Mutating a minibinder against a HicB-like antitoxin

The target is a bacterial protein with a HicB-like antitoxin domain: MGKYIFQAFLTPEDEGGYSVEFPDLPGCFSCGDTFHDAVAMGADAAKTYVASLLGRGETVPEPQHHSHPSGTDSVMVFFEADPTYIVEGAVISAAEASRRLGVSPGRITHMLDAGVLDGYREGRRTWVSVASIEKRLSETPKVGRPRKAQMA

The starting design is an 89-residue minibinder: NPVINGFYSFALVLIGDGIIVYFLSPDVNPPEFERMERELTPEQRKELKKLLREIERRMEEGFASEEEIERVFEEFLRRIREILERNSQ

Predicted structure:
């Protein structure tokens, strides 16, 4: 469980509500119908974004302070995250996932990258959500939906 | 076999002349966000604005390590709770 601090900008939208972006987490954005909902959804987006980076073994950007643009509000968001934030329930190894799905280990990697399976990286190991495997086995093959992390 | 861990989070935000602290409840199975919005005394607002300026300054200086970020996180959480619990009101 890591601890993180990032600045967010909240911008009022013409049609109501607020959009949220994090200047130090490129592509991490969300929105909310009220200021309070936008802050909460922003924190969830940031947790998911960081959990996804950690799960892929990528570097989490260093936080900085930015002068906020005119017409925006600055929020300092403090949150805890680790790779399990985006993966619920039991996990198994990529090798076991390969056996259960009847596909190569390389195919498992591609399915994780495409968002068809959910999982995370821990050290040199890749872990795959059992729930996501069971969902895949219960369906005719189709493109999996992105988790919240990919919307950030 | 749930992998459910509390994911603690909170936010400091300045709105007009006021300041709000959100205590966002950690919950993996639908995230529950707990908002703490209440009447702040002028003294509490002053102290929270000082904390906001301080975290801005520390972020401008840059953090030396992940361990420093963790210490700052826990320090600020503790100080915010103390400010909000000050006064027996």
């Amino acid at each position: 469980m890591g601890k993180y601090i990032f600045q967010a900008f909240l911008t009022p939208e013409d049609e109501g509500g607020y959009s949220v972006e994090f200047p130090d987490l490129p592509g991490c954005f969300s929105c909310g119908d009220t200021f309070h909902d936008a802050v909460a959804m922003g924190a969830d987006a940031a947790k998911t974004y960081v959990a996804s980076l950690l799960g892929r073994g990528e570097t989490v950007p260093e936080p900085q302070h930015h002068s906020h643009p005119s017409g925006t509000d600055s929020v300092m968001v403090f949150f805890e995250a680790d790779p399990t934030y985006i993966v619920e329930g039991a996990v198994i190894s990529a090798a076991e996932a390969s056996r259960r799905l009847g596909v190569s280990p390389g195919r498992i990697t591609h399915m994780l990258d495409a968002g068809v399976l959910d999982g995370y990286r821990e050290g040199r190991r890749t872990w795959v959500s059992v729930a996501s495997i069971e969902k895949r086995l219960s369906e005719t093959p189709k493109v999996g939906r992105p988790r919240k992390a990919q919307m950030a | 076999n749930p992998v459910i861990n509390g994911f603690y989070s909170f936010a400091l935000v300045l709105i007009g002349d006021g300041i709000i602290v959100y205590f966002l409840s950690p919950d993996v199975n639908p995230p529950e966000f707990e908002r703490m919005e209440r009447e702040l005394t002028p003294e509490q607002r002053k102290e929270l604005k000082k904390l906001l300026r301080e975290i801005e300054r520390r972020m401008e200086e840059g953090f030396a390590s992940e361990e420093e970020i963790e210490r700052v996180f826990e320090e600020f959480l503790r100080r915010i709770r103390e400010i909000l619990e000050r006064n027996s009101q």

The site centers on a target strand running through M76, F78 and E80, which pairs backbone to backbone with the binder's first strand. On one side, the binder's sheet meets a target helix bearing F35, H36 and V39. On the other, its second and third helices cover target K3, I5, M76, F78 and the loop from P63 to H65.

All structures and effects here come from computation, not experiment. Each trial mutates the best binder so far, called the template.

1. Binder L14 only grazes target D73, F33 grazes A40, and P30 has no steady partner. Does a variant with L14->M, P30->L and F33->Q outperform the template? It does, in the prediction, and becomes the new template. M14 still grazes D73, neither L30 nor Q33 holds a contact, and binder I69 now reaches target Y4. These small differences do not clearly explain the gain.

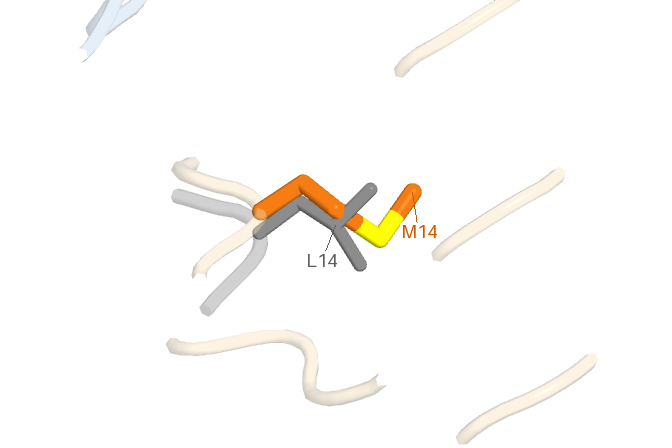
L14->M, with the old binder laid onto the new pose and no target residue in range; close-ups show old side chains in gray, new ones in orange and target residues in blue. The close-ups each come from a single predicted structure, whose polar contacts are dashed; the text goes by what most predictions agree on, which may be fewer bonds.

2. Binder Y8 pairs with the backbone of target E80, V13 touches F35 and V75, and Y22 lies against F35, H36 and V39. Should Y8->T, V13->H and Y22->E count as a gain in binding? No, predicted binding falls. T8 loses the pairing here, H13 keeps valine's partners, and E22 hydrogen-bonds to H36 but leaves F35 and V39. Reduced cover of that nonpolar patch may contribute.

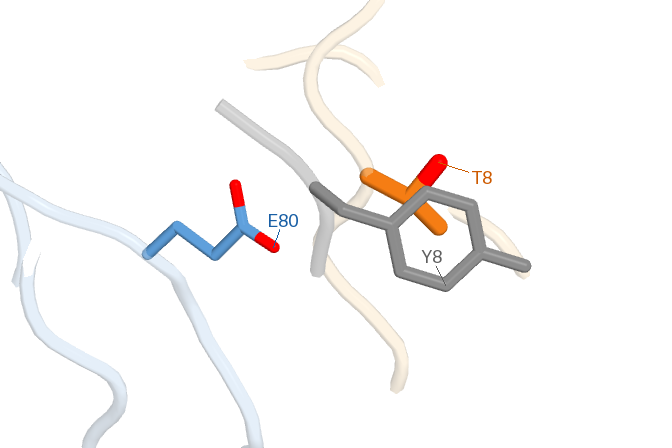
Y8->T beside target E80.

3. Binder Y8 and Y22 hold the same target partners, while F63 rests on target P63. Do Y8->H, Y22->Q and F63->Y reduce affinity? Yes, the modelled drop is large. Y63 stays on the proline, but H8 loses the E80 hydrogen bonds, and Q22 gives up F35 while bonding to the H36 backbone. Loosening both the strand pairing and the helix contact is a plausible cause.

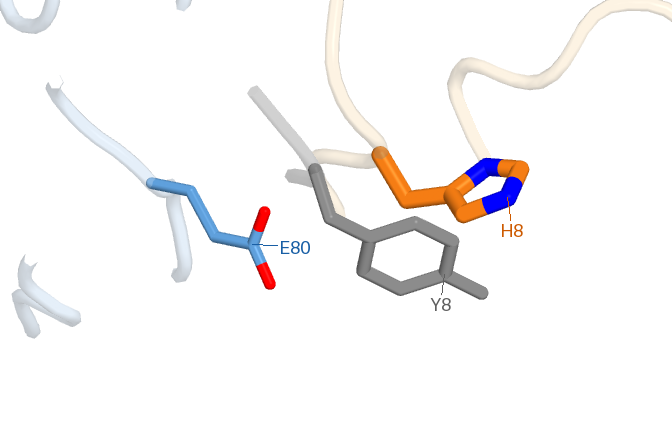
Y8->H beside target E80.

4. Binder P2 has no steady contact, F10 pairs with and leans on target F78, and V13 touches F35 and V75. Which way does affinity move with P2->F, F10->K and V13->L? Sharply downward in the prediction, with no reliable pose from which to read contacts. Putting a charge against the F78 ring is one suspect.

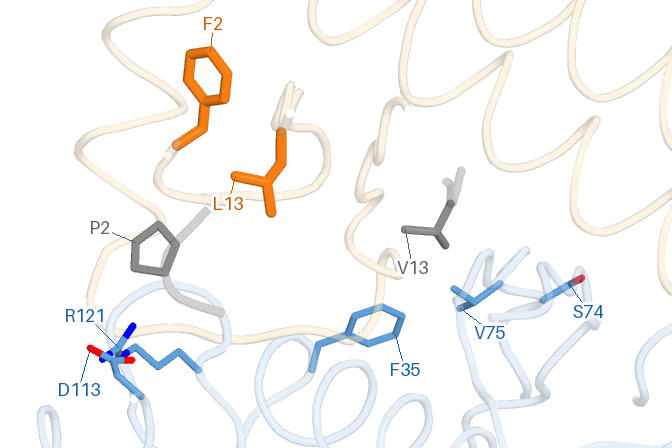
V13->L and P2->F laid onto the template's pose, with target F35, S74, V75, D113 and R121.

5. Binder S9 hydrogen-bonds to target K47, L12 pairs with M76, Y22 covers the target helix, and E60 hydrogen-bonds to H65. Are S9->D, L12->W, Y22->F and E60->D neutral for binding? No, they are predicted to be very harmful, and the binder cannot be placed with confidence. Tryptophan may crowd the paired strand, though any of the four could matter.

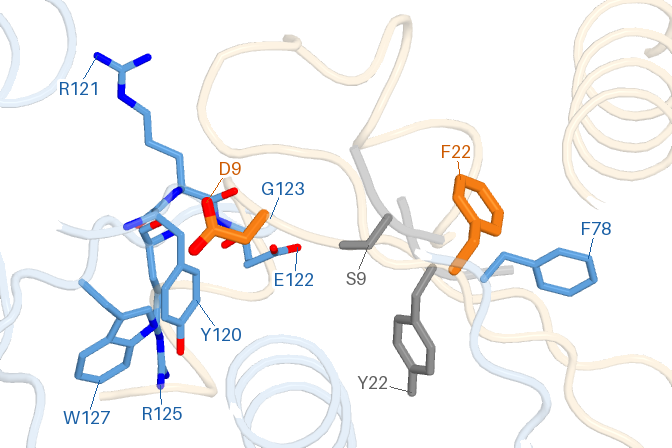
S9->D and Y22->F laid onto the template's pose, with target residues including F78, Y120, R121 and W127.

6. Binder I4 touches target Y120, F10 pairs with F78, and Y22 covers F35, H36 and V39. Does the I4->L, F10->Y and Y22->W variant outperform the template? No, its computed binding is far weaker. The pose shifts: L4 loses contact, Y10 merely brushes M76, and W22 brushes H36. Keeping the rings aromatic is apparently not enough, perhaps because larger, more polar ones fit poorly.

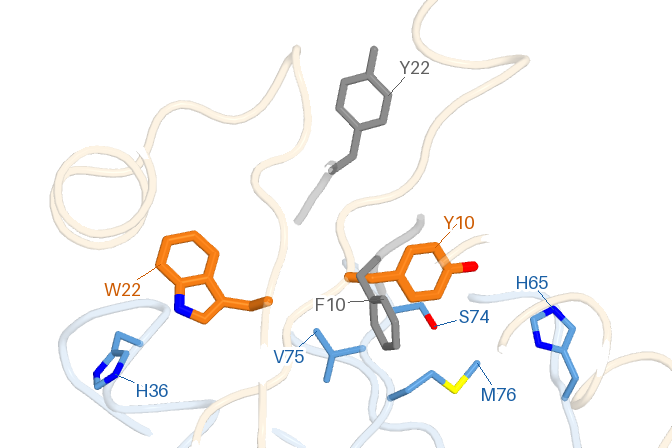
Y22->W and F10->Y, with the old binder laid onto the new pose, near target H36, H65, S74, V75 and M76.

7. Binder F7 sits among target residues including M1, K47 and Y85, V13 touches F35 and V75, and E70 forms a salt bridge with K3. Do F7->Y, V13->I and E70->R amount to a gain? No, a large loss of binding is predicted, and no dependable pose emerges. Arginine would put a positive charge beside K3, so repulsion may be part of the reason.

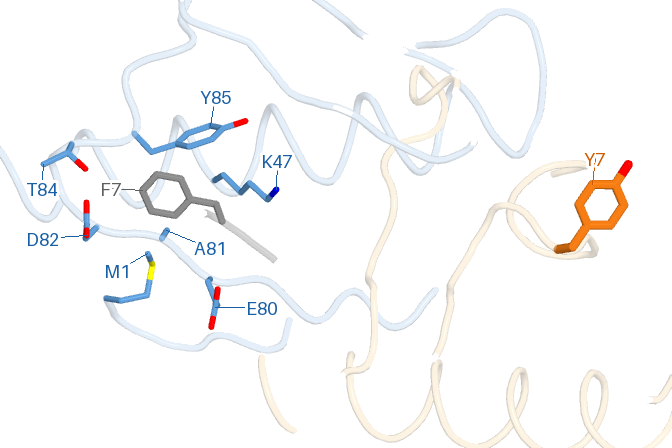
F7->Y laid onto the template's pose, among target residues including M1, K47, E80 and Y85.

8. Binder F10 and L12 pair with target F78 and M76, L30 has no steady partner, and I69 touches Y4, I5 and P63. Do F10->S, L12->Q, L30->Y and I69->W lower affinity? Yes, steeply in the model, leaving the pose uncertain. Backbone pairing needs a well-supported strand, and replacing two nonpolar side chains with polar ones may undermine that support.

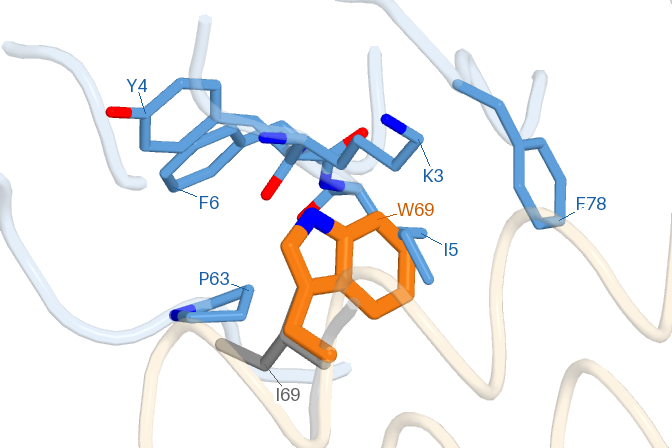
I69->W laid onto the template's pose, with target K3, Y4, I5, F6, P63 and F78.

9. Binder I4 touches target Y120, N5 grazes M1 and Y85, L12 pairs with M76, and L30 lacks a lasting contact. Where does affinity go with I4->V, N5->D, L12->E and L30->P? Far down, by prediction. The binder adopts a different pose, with D5 brushing target H36 and the other three making no steady contact. A charge at position 12 may be incompatible with the original seating.

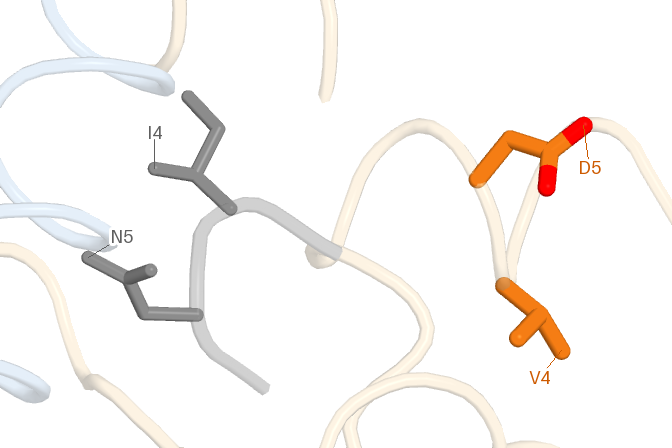
I4->V and N5->D, with the old binder laid onto the new pose and no target residue close enough to draw.

10. Binder Y8 pairs with target E80, Y22 covers the target helix, and M59 nestles against F6, P63, Q64, H65 and M76. Is the combination of Y8->W, Y22->N and M59->N neutral? No, modelled binding suffers badly. W8 keeps the pairing. N22 and N59 hydrogen-bond to the H36 backbone and to H65 respectively, but N22 leaves F35 and N59 leaves F6, P63 and Q64. The new bonds seem a poor trade for that packing.

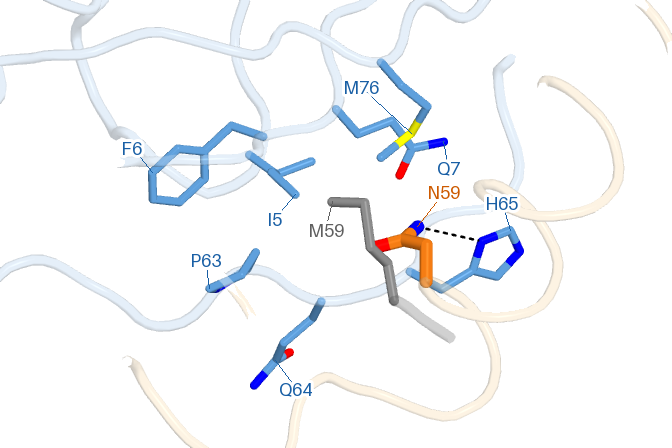
M59->N among target I5, F6, Q7, P63, Q64, H65 and M76.

11. Binder L30 has no steady partner, E70 bridges to target K3, F73 touches K3, I5, F78 and F79, and F76 touches F78. Do L30->Y, E70->F, F73->Y and F76->L beat the template? No, the variant is predicted to underperform. Y30 reaches target H36 and L76 stays on F78, but F70 cannot form the salt bridge and Y73 leaves I5. Those losses may outweigh the added contact.

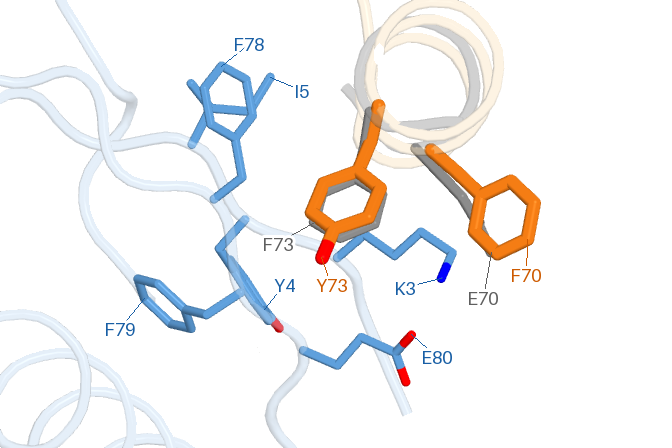
F73->Y and E70->F with target K3, Y4, I5, F78, F79 and E80.

12. Binder Y8 pairs with target E80, S9 contacts K47 and F79, I15 touches F35, and I55 touches I5, M76 and F78. Should Y8->T, S9->T, I15->K and I55->L count as a gain? Yes, predicted binding improves, and this becomes the template. T8 keeps the pairing this time, T9 both hydrogen-bonds to and rests against K47, and L55 retains M76 and F78. K15 stays on F35 and adds a salt bridge to target D73. That bridge and threonine's preference for extended backbones may both help, though neither is tested alone.

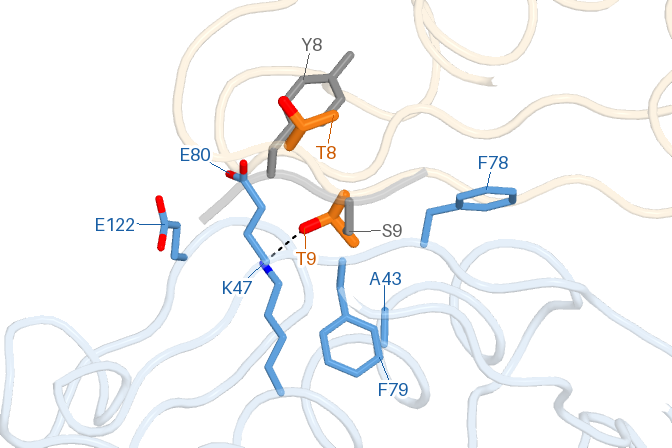
Y8->T and S9->T with target A43, K47, F78, F79, E80 and E122.

13. Binder N29 and K50 make no steady contact, while F76 touches target F78. Do N29->D, K50->E and F76->H reduce affinity? No, predicted affinity is about the same, and the template stays. D29 and E50 remain off the interface, and H76 still meets F78, suggesting that a more polar ring can serve here.

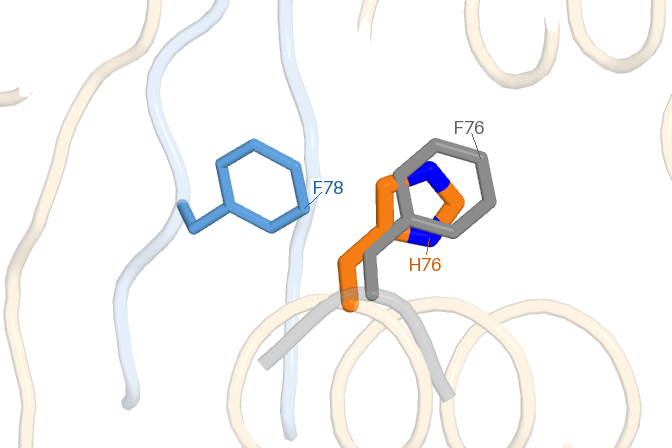
F76->H beside target F78.

14. Binder T9 hydrogen-bonds to target K47, V13 touches F35 and V75, E60 hydrogen-bonds to H65, and F63 rests on P63. Which direction does affinity take with T9->D, V13->E, E60->N and F63->G? A steep fall is predicted, without a trustworthy pose. Aspartate might look suited to K47, but it favors strands less than threonine does, and glutamate at 13 would face a nonpolar patch. Either could contribute.

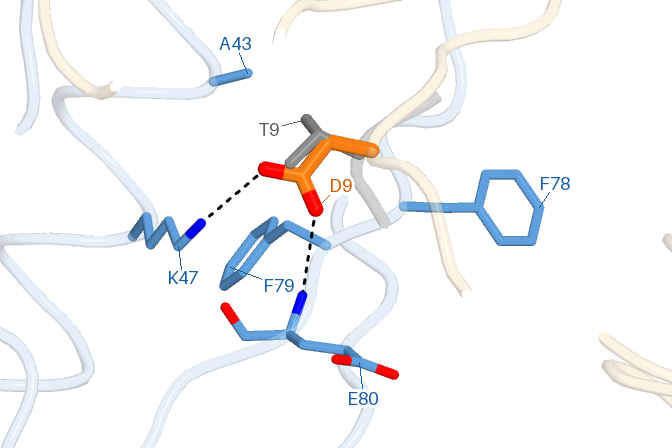
T9->D with target A43, K47, F78, F79 and E80.

15. Binder F10 pairs with and leans on target F78, L52 grazes M76, F63 touches P63, and F73 touches K3, I5, F78 and F79. Does the F10->I, L52->K, F63->Y and F73->W variant outperform the template? No, it falls far short in the prediction. Y63 adds a backbone hydrogen bond to target E62, and W73 bonds to the Y4 and F79 backbones. However, I10 keeps only the pairing, K52 grazes S74 and M76, and binder I69 and V72 leave target I5. Lost nonpolar packing probably outweighs the extra bonds.

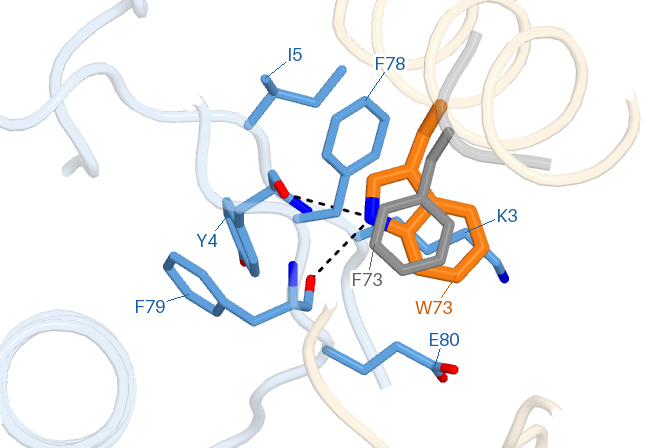
F73->W with target K3, Y4, I5, F78, F79 and E80.

16. Binder K15 contacts target F35 and D73, Y22 covers the target helix, L55 touches M76 and F78, and M59 touches Q64, H65 and M76. Do K15->Y, Y22->I, L55->M and M59->K bring a gain? No, computed binding drops heavily, and the pose is unresolved. Tyrosine cannot keep the D73 salt bridge, and lysine would bring charge near M76, but the blame cannot be divided.

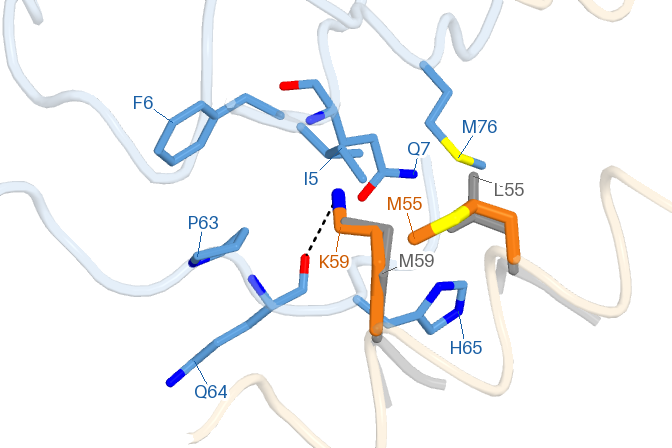
M59->K and L55->M with target I5, F6, Q7, P63, Q64, H65 and M76.

17. Binder A11 lightly brushes target V39 and V75 to V77, E60 hydrogen-bonds to H65, and F76 touches F78. Are A11->P, E60->T and F76->Y neutral? No, they are expected to weaken binding greatly. Y76 stays on F78, but the pose shifts, P11 has no steady contact, T60 only grazes H65, and binder F10 and L12 lose their backbone pairing. Proline lacks an amide hydrogen and constrains the backbone, so it likely distorts the strand.

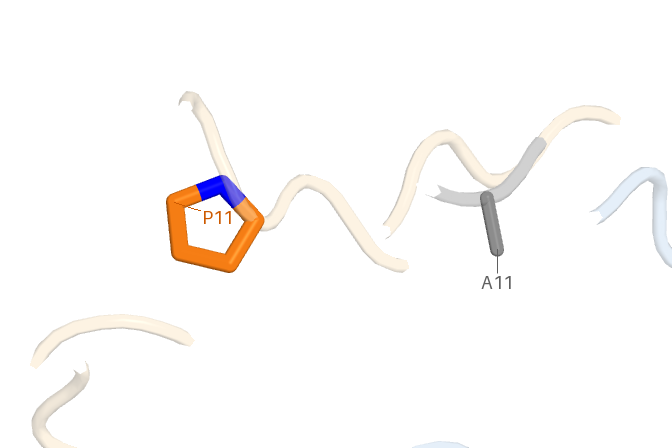
A11->P, with the old binder laid onto the new pose and no target residue close enough to draw.

The best design comes from trial 12 and carries Y8->T, S9->T, L14->M, I15->K, P30->L, F33->Q and I55->L. It has a confidently modelled interface and is predicted to bind better than the start.

Its sequence is: NPVINGFTTFALVMKGDGIIVYFLSPDVNLPEQERMERELTPEQRKELKKLLRELERRMEEGFASEEEIERVFEEFLRRIREILERNSQ

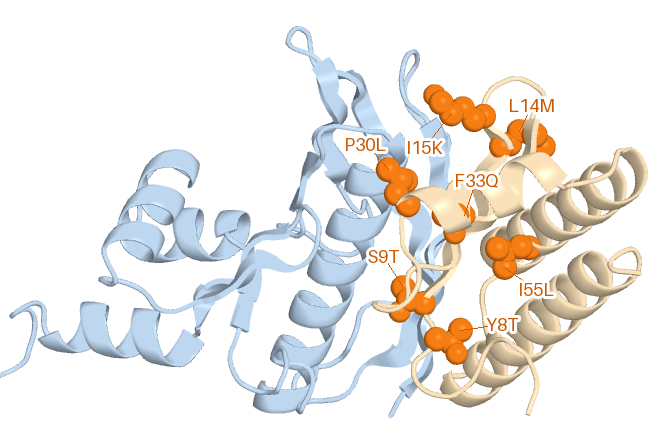
The final complex, with the target in pale blue, the binder in pale orange and side chains that differ from the start as orange spheres.

What does this target want? Because the mutations come in groups, lessons about single positions are inferences. Above all, the predictions favor an intact binder strand, with positions 8, 10 and 12 paired to target E80, F78 and M76. Several side chains can keep the pairing at 8, whereas every variant replacing F10 or L12 fares much worse. The favored strand also has threonine at 9 for target K47, a compact valine at 13 for F35 and V75, and lysine at 15 for D73.

Around that strand, the predictions favor close, largely nonpolar packing: binder Y22 on the target helix, L55 and M59 on target M76, F63 on P63, and I69, V72 and F73 around I5. Binder position 76 appears more tolerant, accepting histidine against F78. At the edges, binder E60 suits target H65, and the acidic E70 and E74 suit K3.

The predictions argue against proline in the paired strand, charges at binder positions 10, 12 and 13, a positive charge facing target K3, and larger rings or extra hydrogen bonds that come at the cost of existing packing.